# Editing a minibinder against a PilT domain-containing protein

The binder covered a mostly helical surface on its target, a PilT domain-containing protein from Cystobacterineae. Small alanine and glycine residues lay among phenylalanines and leucines there, with a cluster of glutamates at one end.

Target sequence: MTPALPPLSVVLDTNVVLDLYVFEDPATRVLWEALEAGRVVAWVEEGMLAELGFVLASRNFLPGRQVDARRTALERYRARARLLREGEGAPVVELPRCKDRDDQRFLVLAARARVDWLVSKDKRVLSMADRRELPFTILTLRQAVARLEASRG

Starting 90-residue minibinder: SKERRERIRKYANEFIKMIVKELNLTKEEEKEFRELSKKISKSKSEEEAEKYIKKLEELLKRKGLKEEERGVIPYFAIVLILLGKSEANQ

Structure prediction before any mutation:
Amino acid sequence: MTPALPPLSVVLDTNVVLDLYVFEDPATRVLWEALEAGRVVAWVEEGMLAELGFVLASRNFLPGRQVDARRTALERYRARARLLREGEGAPVVELPRCKDRDDQRFLVLAARARVDWLVSKDKRVLSMADRRELPFTILTLRQAVARLEASRG
Amino acid sequence: SKERRERIRKYANEFIKMIVKELNLTKEEEKEFRELSKKISKSKSEEEAEKYIKKLEELLKRKGLKEEERGVIPYFAIVLILLGKSEANQ
């Protein structure tokens, strides 16, 4: 048999990761399954992991919203994600500038890792979806799931 | 890069501020907490880091960290380890 196509590569913003691993939103099930099967590979960098750790920890001071310490969402996500280290990846081409400098890091990571998709819930990031100079596609979670469903046939 | 290291440090500092606030640490307790945090970030091995993580957990338990809140500790430890790695690569 021929080898399978290379996995689809993505960058997921923090809120998409929360939907996958903390809220377990049924709308994310197809994406979650693709990540578990290795059909989709998510890329991260160390700053994004630090942000996720802080966001997850802040929930542990909210009654009824604590996350299991032994099987943390961060460790589950890290088991599937690939870390792009400093100095690795493709050269950064000129990218359109996002209004929020913190959001620019997702565009930069997506370009450096040469991902297929940047999946985001952030309206500022999504507003850039139609830019022709992007070397990746910006999608909502719903759009990403729909495309994964179409490709399973 | 300098930006990535500064972002990790930002989240480590926000973490510390959150814990100090939530547990009402005194200045002396905050100093102890910050020293343990620094030792975790500068640890040379997982065994050394785990030693200081346990001491940090004991401190926070003494200051009223609830059973259901203890999940904060492994998240903080990961952030501190990331900080240590980012500074060592400089």

The binder's first and fourth helices made most of the contacts, reaching from target Glu45 and Glu46, across Ala50, Phe54 and Ala57, to Phe61. At each step, a script made an edit to the current lead, the best design so far. All structures and outcomes here were predicted by computation, and none was measured.

## 1. Binder Pro74

With phenylalanine in place of Pro74, the design ranked far lower than the start. This fourth-helix proline had no consistent target contact, and the variant could not be placed reliably, so the contacts left the loss unexplained.

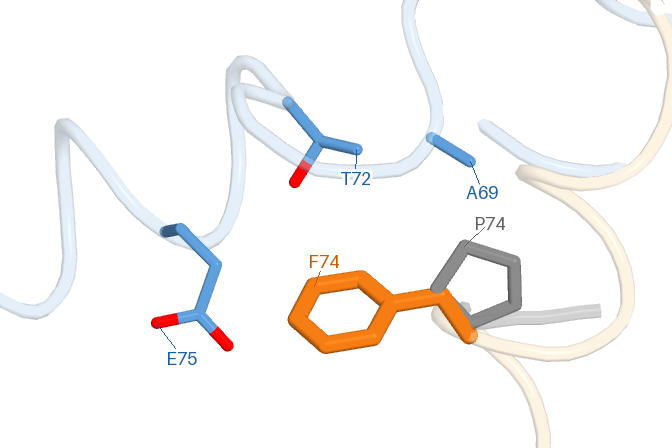
Phenylalanine (orange) in place of binder Pro74 (gray), with target Ala69, Thr72 and Glu75 (blue). Only one of the repeated predictions is pictured each time, with dashes for its possible hydrogen bonds; only those that persist from model to model count as bonds in the text.

## 2. Binder Lys10

Leucine in place of Lys10, in the first helix, was computed to be strongly unfavorable. The lysine had only grazed target Asp102, yet the variant's binding position was uncertain. A loose charge attraction may have mattered.

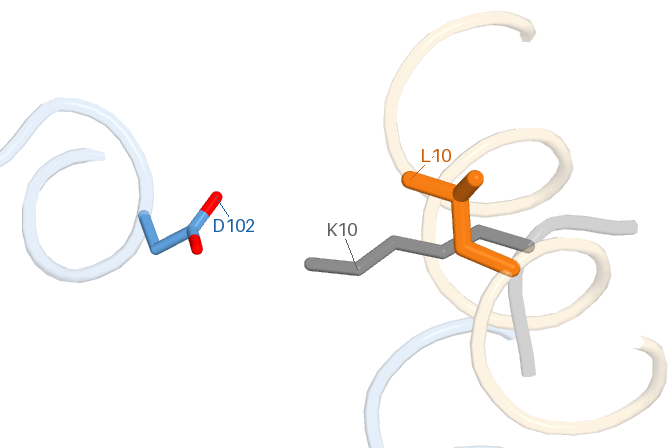
Leucine in place of binder Lys10, overlaid on the earlier pose near target Asp102.

## 3. Binder Ile8

Threonine in place of Ile8 made the modelled interface deteriorate sharply. The first-helix isoleucine had rested against target Glu46 and Ala50, and no dependable complex emerged without it. Smaller and more polar, threonine probably covered that patch poorly.

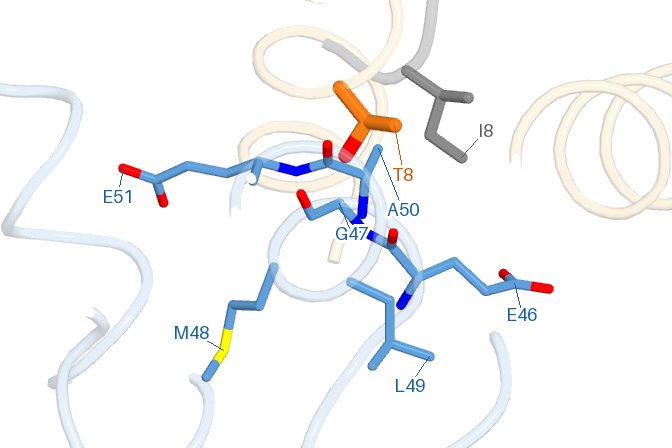
Threonine in place of binder Ile8, overlaid on the earlier pose beside target Glu46 through Glu51.

## 4. Binder Leu82

Tyrosine in place of Leu82 ranked much lower. From the fourth helix, leucine had fitted against target Glu46, Leu49 and Ala50. The variant's placement was unclear, perhaps because a long, rigid ring could not occupy the same space.

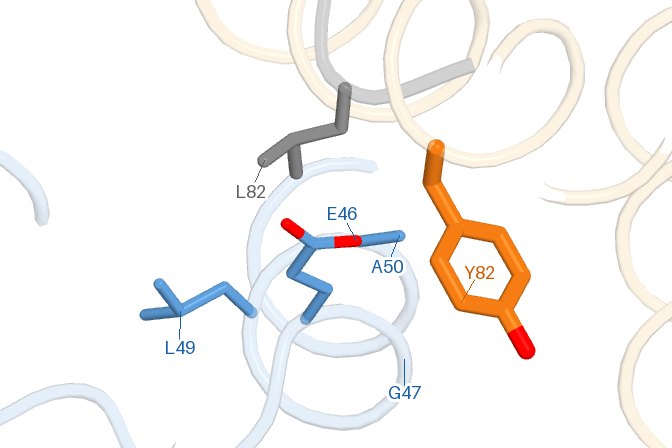
Tyrosine in place of binder Leu82, with target Glu46, Leu49 and Ala50.

## 5. Binder Tyr75

With leucine in place of Tyr75, the modelled interface deteriorated greatly. The fourth-helix tyrosine had lain across target Gly53, Leu56, Ala57 and Leu74, whereas the variant had no trustworthy arrangement. Hydrophobic character alone was apparently insufficient here.

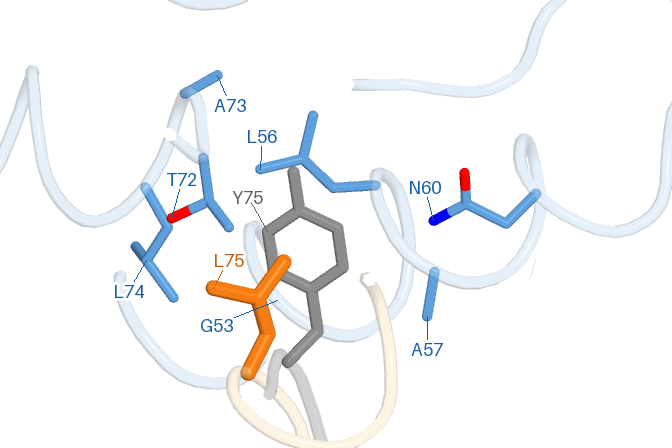
Leucine in place of binder Tyr75, overlaid on the earlier pose with target Gly53, Leu56, Ala57 and Leu74.

## 6. Binder Glu69

Asparagine in place of Glu69 was computed to be highly unfavorable, leaving the starting design as the current lead. The fourth-helix glutamate had leaned on target Phe61. No reliable contacts could be read from the variant, but its shorter side chain may not have reached that ring.

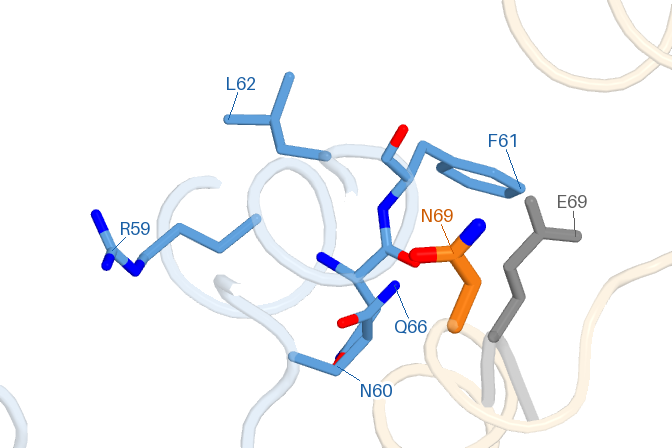
Asparagine in place of binder Glu69, overlaid on the earlier pose near target Asn60, Phe61 and Gln66.

## 7. Binder Tyr75

Aspartate in place of Tyr75 ranked higher, and this design became the current lead. Aspartate gave up the ring's contacts with target Gly53, Leu56 and Ala57, kept Leu74, and both touched and hydrogen-bonded to target Thr72. Binder Ile78 also gained contact with target Arg78.

Tyrosine and aspartate both carry oxygen able to hydrogen-bond, which leucine lacks. The comparison suggested that a polar tip mattered more here than hydrophobic bulk.

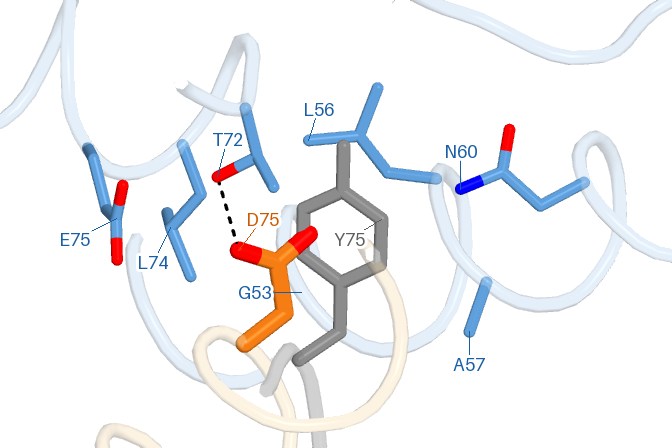
Aspartate in place of binder Tyr75, with target Gly53, Leu56, Ala57, Thr72 and Leu74.

## 8. Binder Ile78

Glutamate in place of Ile78 ranked far below the new lead. The fourth-helix isoleucine had pressed against target Leu74 and Arg78, and the variant could not be positioned with confidence. Although glutamate can pair with arginine, nonpolar contact with the leucine and the arginine's carbon stem seemed more valuable.

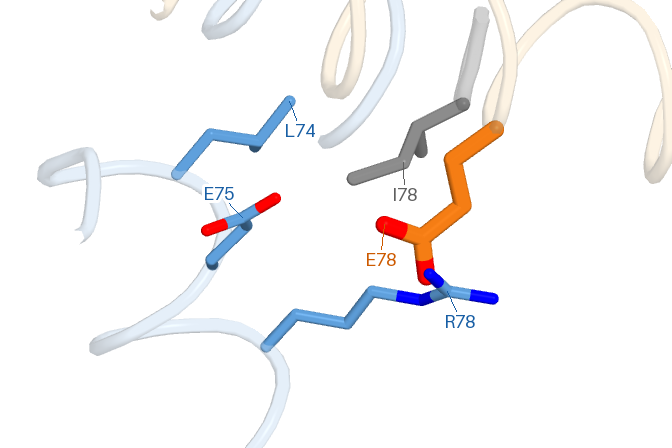
Glutamate in place of binder Ile78, overlaid on the earlier pose with target Leu74, Glu75 and Arg78.

## 9. Binder Gly71

Glutamine in place of Gly71 caused a large deterioration in the modelled interface. This fourth-helix glycine had just brushed target Asn60 and Thr72, while the variant's position was unresolved. Adding a side chain may have crowded the spot.

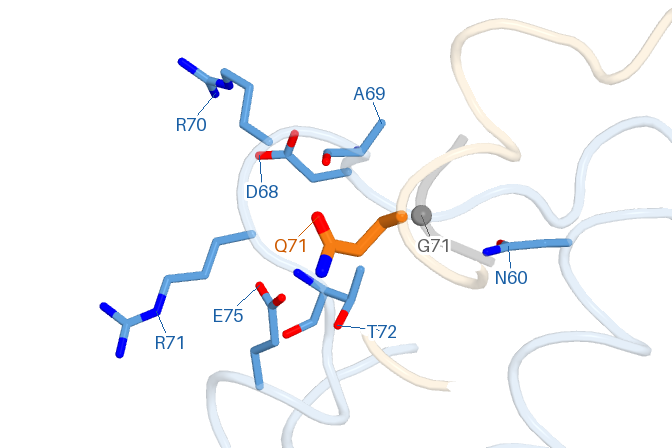
Glutamine in place of binder Gly71, overlaid on the earlier pose near target Asn60, Arg71 and Thr72.

## 10. Binder Arg4

Lysine in place of Arg4 was computed to be unfavorable and was dropped. The first-helix arginine had touched target Glu45, Glu46 and Glu86, forming salt bridges to the first two despite the nearby positive charge of target Arg112. Lysine bridged to Glu46 and Glu86 but packed only against Glu46. Meanwhile, binder Arg7 switched its salt bridge from target Asp102 to Glu45.

Since the edit preserved charge, arginine's broad, flat end group probably fitted this acidic cluster better.

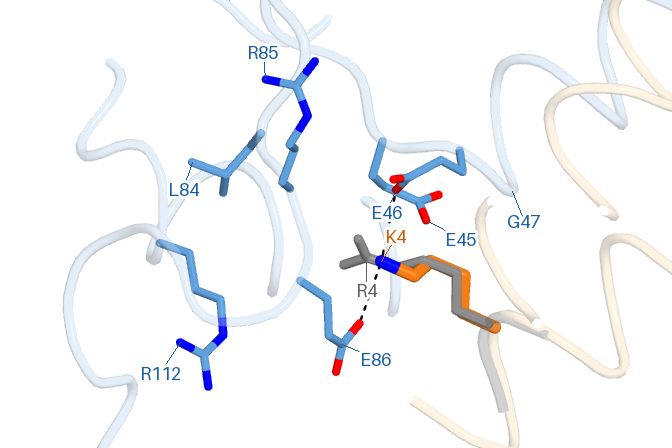
Lysine in place of binder Arg4, with target Glu45, Glu46, Glu86 and Arg112.

## 11. Binder Gly71

With isoleucine in place of Gly71, the design ranked lower and was set aside. Where glycine had scarcely met the target, isoleucine reached target Asn60, Val67 and Arg71, and binder Ile8 picked up target Gly47. These added contacts did not explain the decline. Together with the larger loss from glutamine, the result suggested a preference for little bulk here.

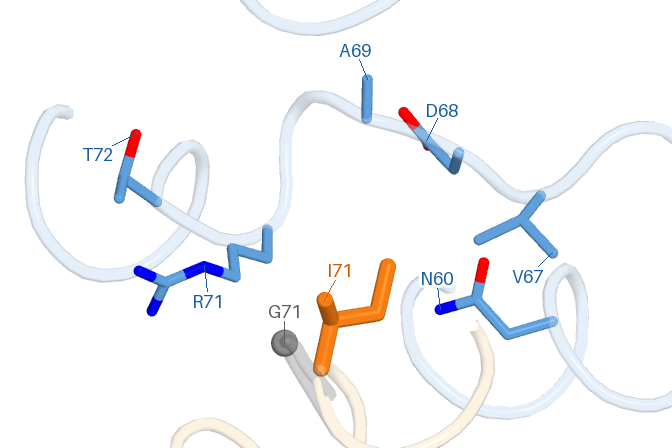
Isoleucine in place of binder Gly71, with target Asn60, Val67 and Arg71.

## 12. Binder Tyr11

Alanine in place of Tyr11 was computed to be very unfavorable. The first-helix tyrosine had covered target Ala50, Glu51 and Phe54, and the variant gave no convincing complex. A methyl group presumably could not replace so much surface.

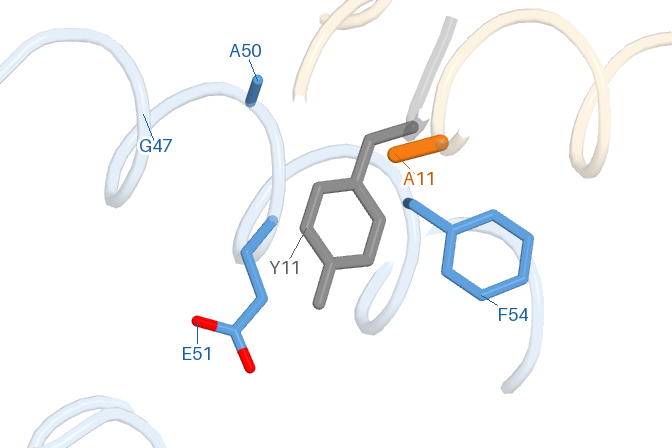
Alanine in place of binder Tyr11, overlaid on the earlier pose with target Ala50, Glu51 and Phe54.

## 13. Binder Phe33

Leucine in place of Phe33 improved the modelled interface and joined Asp75 in the current lead. Neither side chain at this second-helix position made sustained contact with the target, so contacts could not account for the gain. An adjustment of the binder's own packing was one possibility.

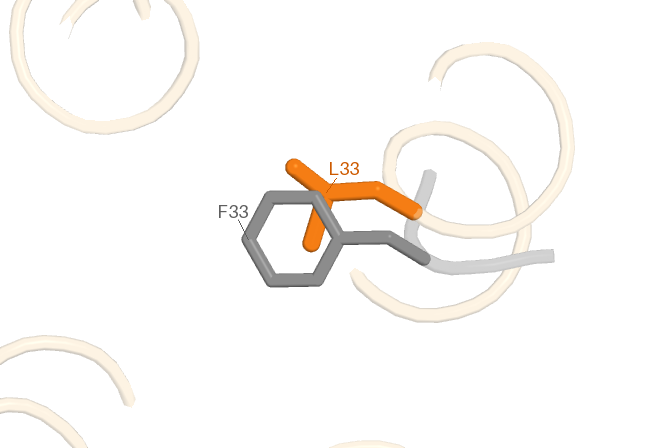
Leucine in place of binder Phe33, with no target residue near enough to draw.

## 14. Binder Glu22

With leucine in place of Glu22, the modelled interface deteriorated severely, and the current lead stood. The first-helix glutamate had bordered target Phe61, but the variant's docking was uncertain. Leucine often suits an aromatic neighbour, so the loss may have reflected a need for polarity at this edge.

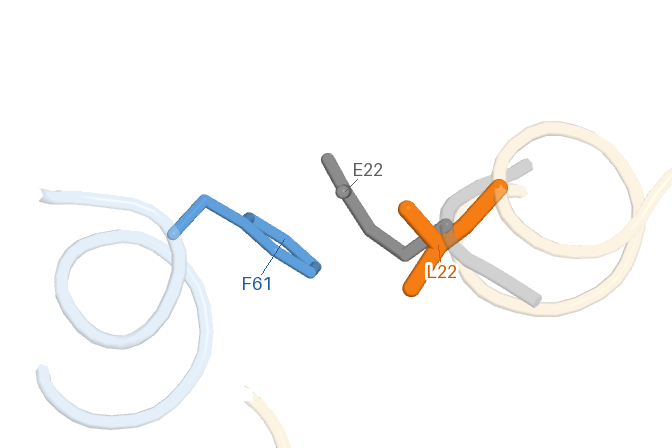
Leucine in place of binder Glu22, beside target Phe61.

## 15. Binder Phe15

Methionine in place of Phe15 ranked far lower and was discarded. The first-helix ring had sat on target Gly53, Phe54 and Ala57, and no secure placement survived its removal. A flat, rigid ring likely matched this surface better than a flexible chain.

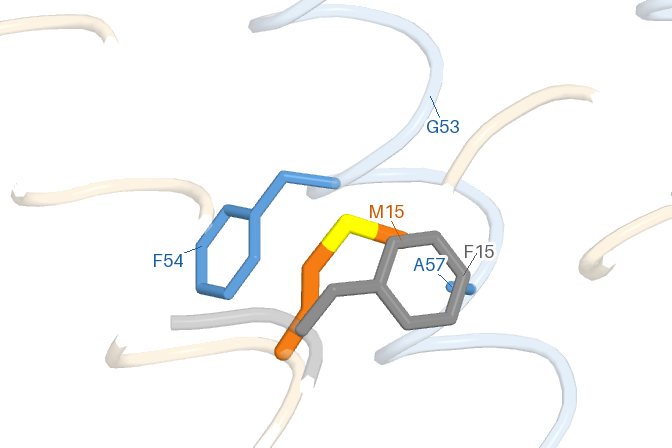
Methionine in place of binder Phe15, with target Gly53, Phe54 and Ala57.

## 16. Binder Glu69

Glutamine in place of Glu69 was computed to be favorable and was carried forward. It kept the contact with target Phe61 and added Asn60, while binder Val79 gained target Gly53. Glutamine combines glutamate's length with asparagine's neutral amide, so the amide appeared to help only when it had enough reach.

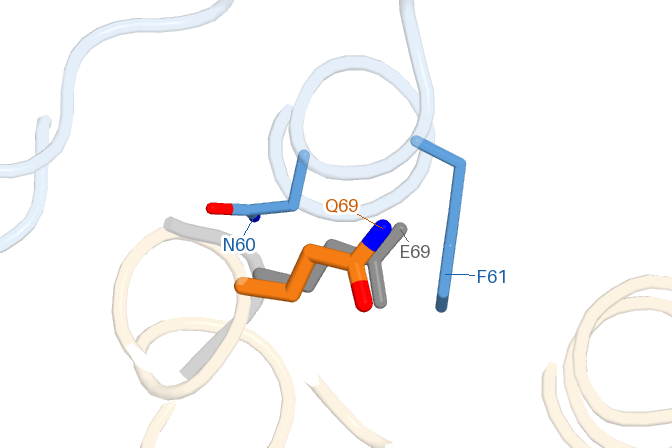
Glutamine in place of binder Glu69, with target Asn60 and Phe61.

## 17. Binder Ser1

Tryptophan in place of Ser1 ranked lower and was not kept. At the binder's terminal loop, a backbone hydrogen bond to target Glu86 gave way to packing against that residue. Binder Leu23 gained target Phe61 and binder Val72 gained target Ala57, but binder Val79 lost target Gly53. The new contacts may not have repaid the lost ones.

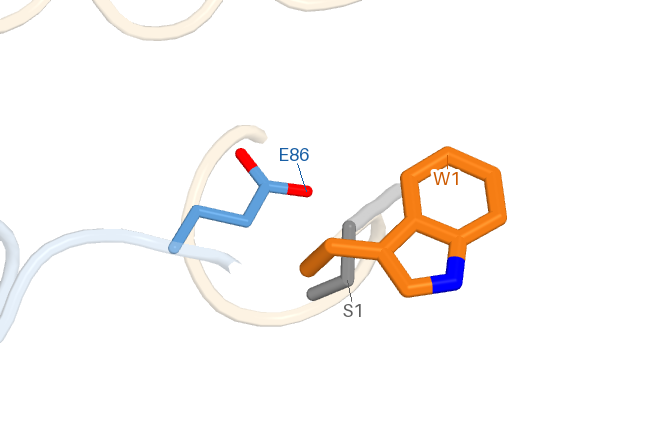
Tryptophan in place of binder Ser1, beside target Glu86.

## What this target wants from a binder

The best design came from step 16 and ranked far higher than the start, with a confidently predicted interface. It carried leucine in place of Phe33, glutamine in place of Glu69 and aspartate in place of Tyr75.

Final sequence: SKERRERIRKYANEFIKMIVKELNLTKEEEKELRELSKKISKSKSEEEAEKYIKKLEELLKRKGLKEEQRGVIPDFAIVLILLGKSEANQ

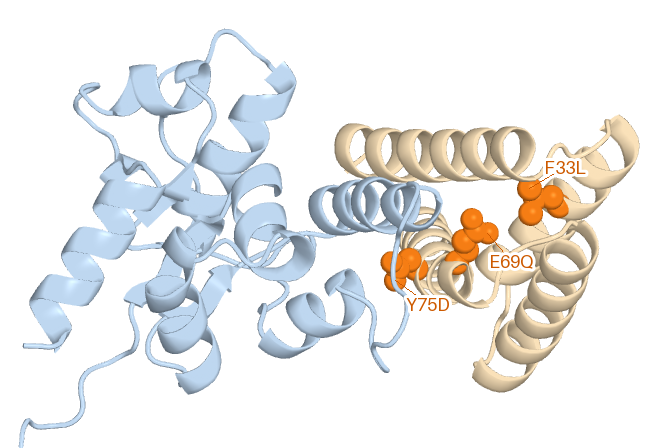
The final complex, with the target pale blue, the binder pale orange and the edited side chains Leu33, Gln69 and Asp75 as orange spheres.

On the binder's first helix, the predictions favored nonpolar Ile8 and aromatic Tyr11 and Phe15 over the target surface around Ala50, Phe54 and Ala57, with Arg4 facing the glutamate cluster. On the fourth helix, they favored aliphatic Ile78 and Leu82 alongside two polar residues: Asp75, hydrogen-bonded to target Thr72, and Gln69, long enough to reach target Asn60 and Phe61. Away from the interface, they preferred leucine at binder position 33.

The predictions disfavored removing the rings at binder positions 11 and 15, adding polarity at 8 or 78, shortening 69, or adding bulk at 1, 71, 74 or 82. They also disfavored leucine at the polar positions 10, 22 and 75. Overall, they favored a closely fitted hydrophobic centre with its polar border preserved.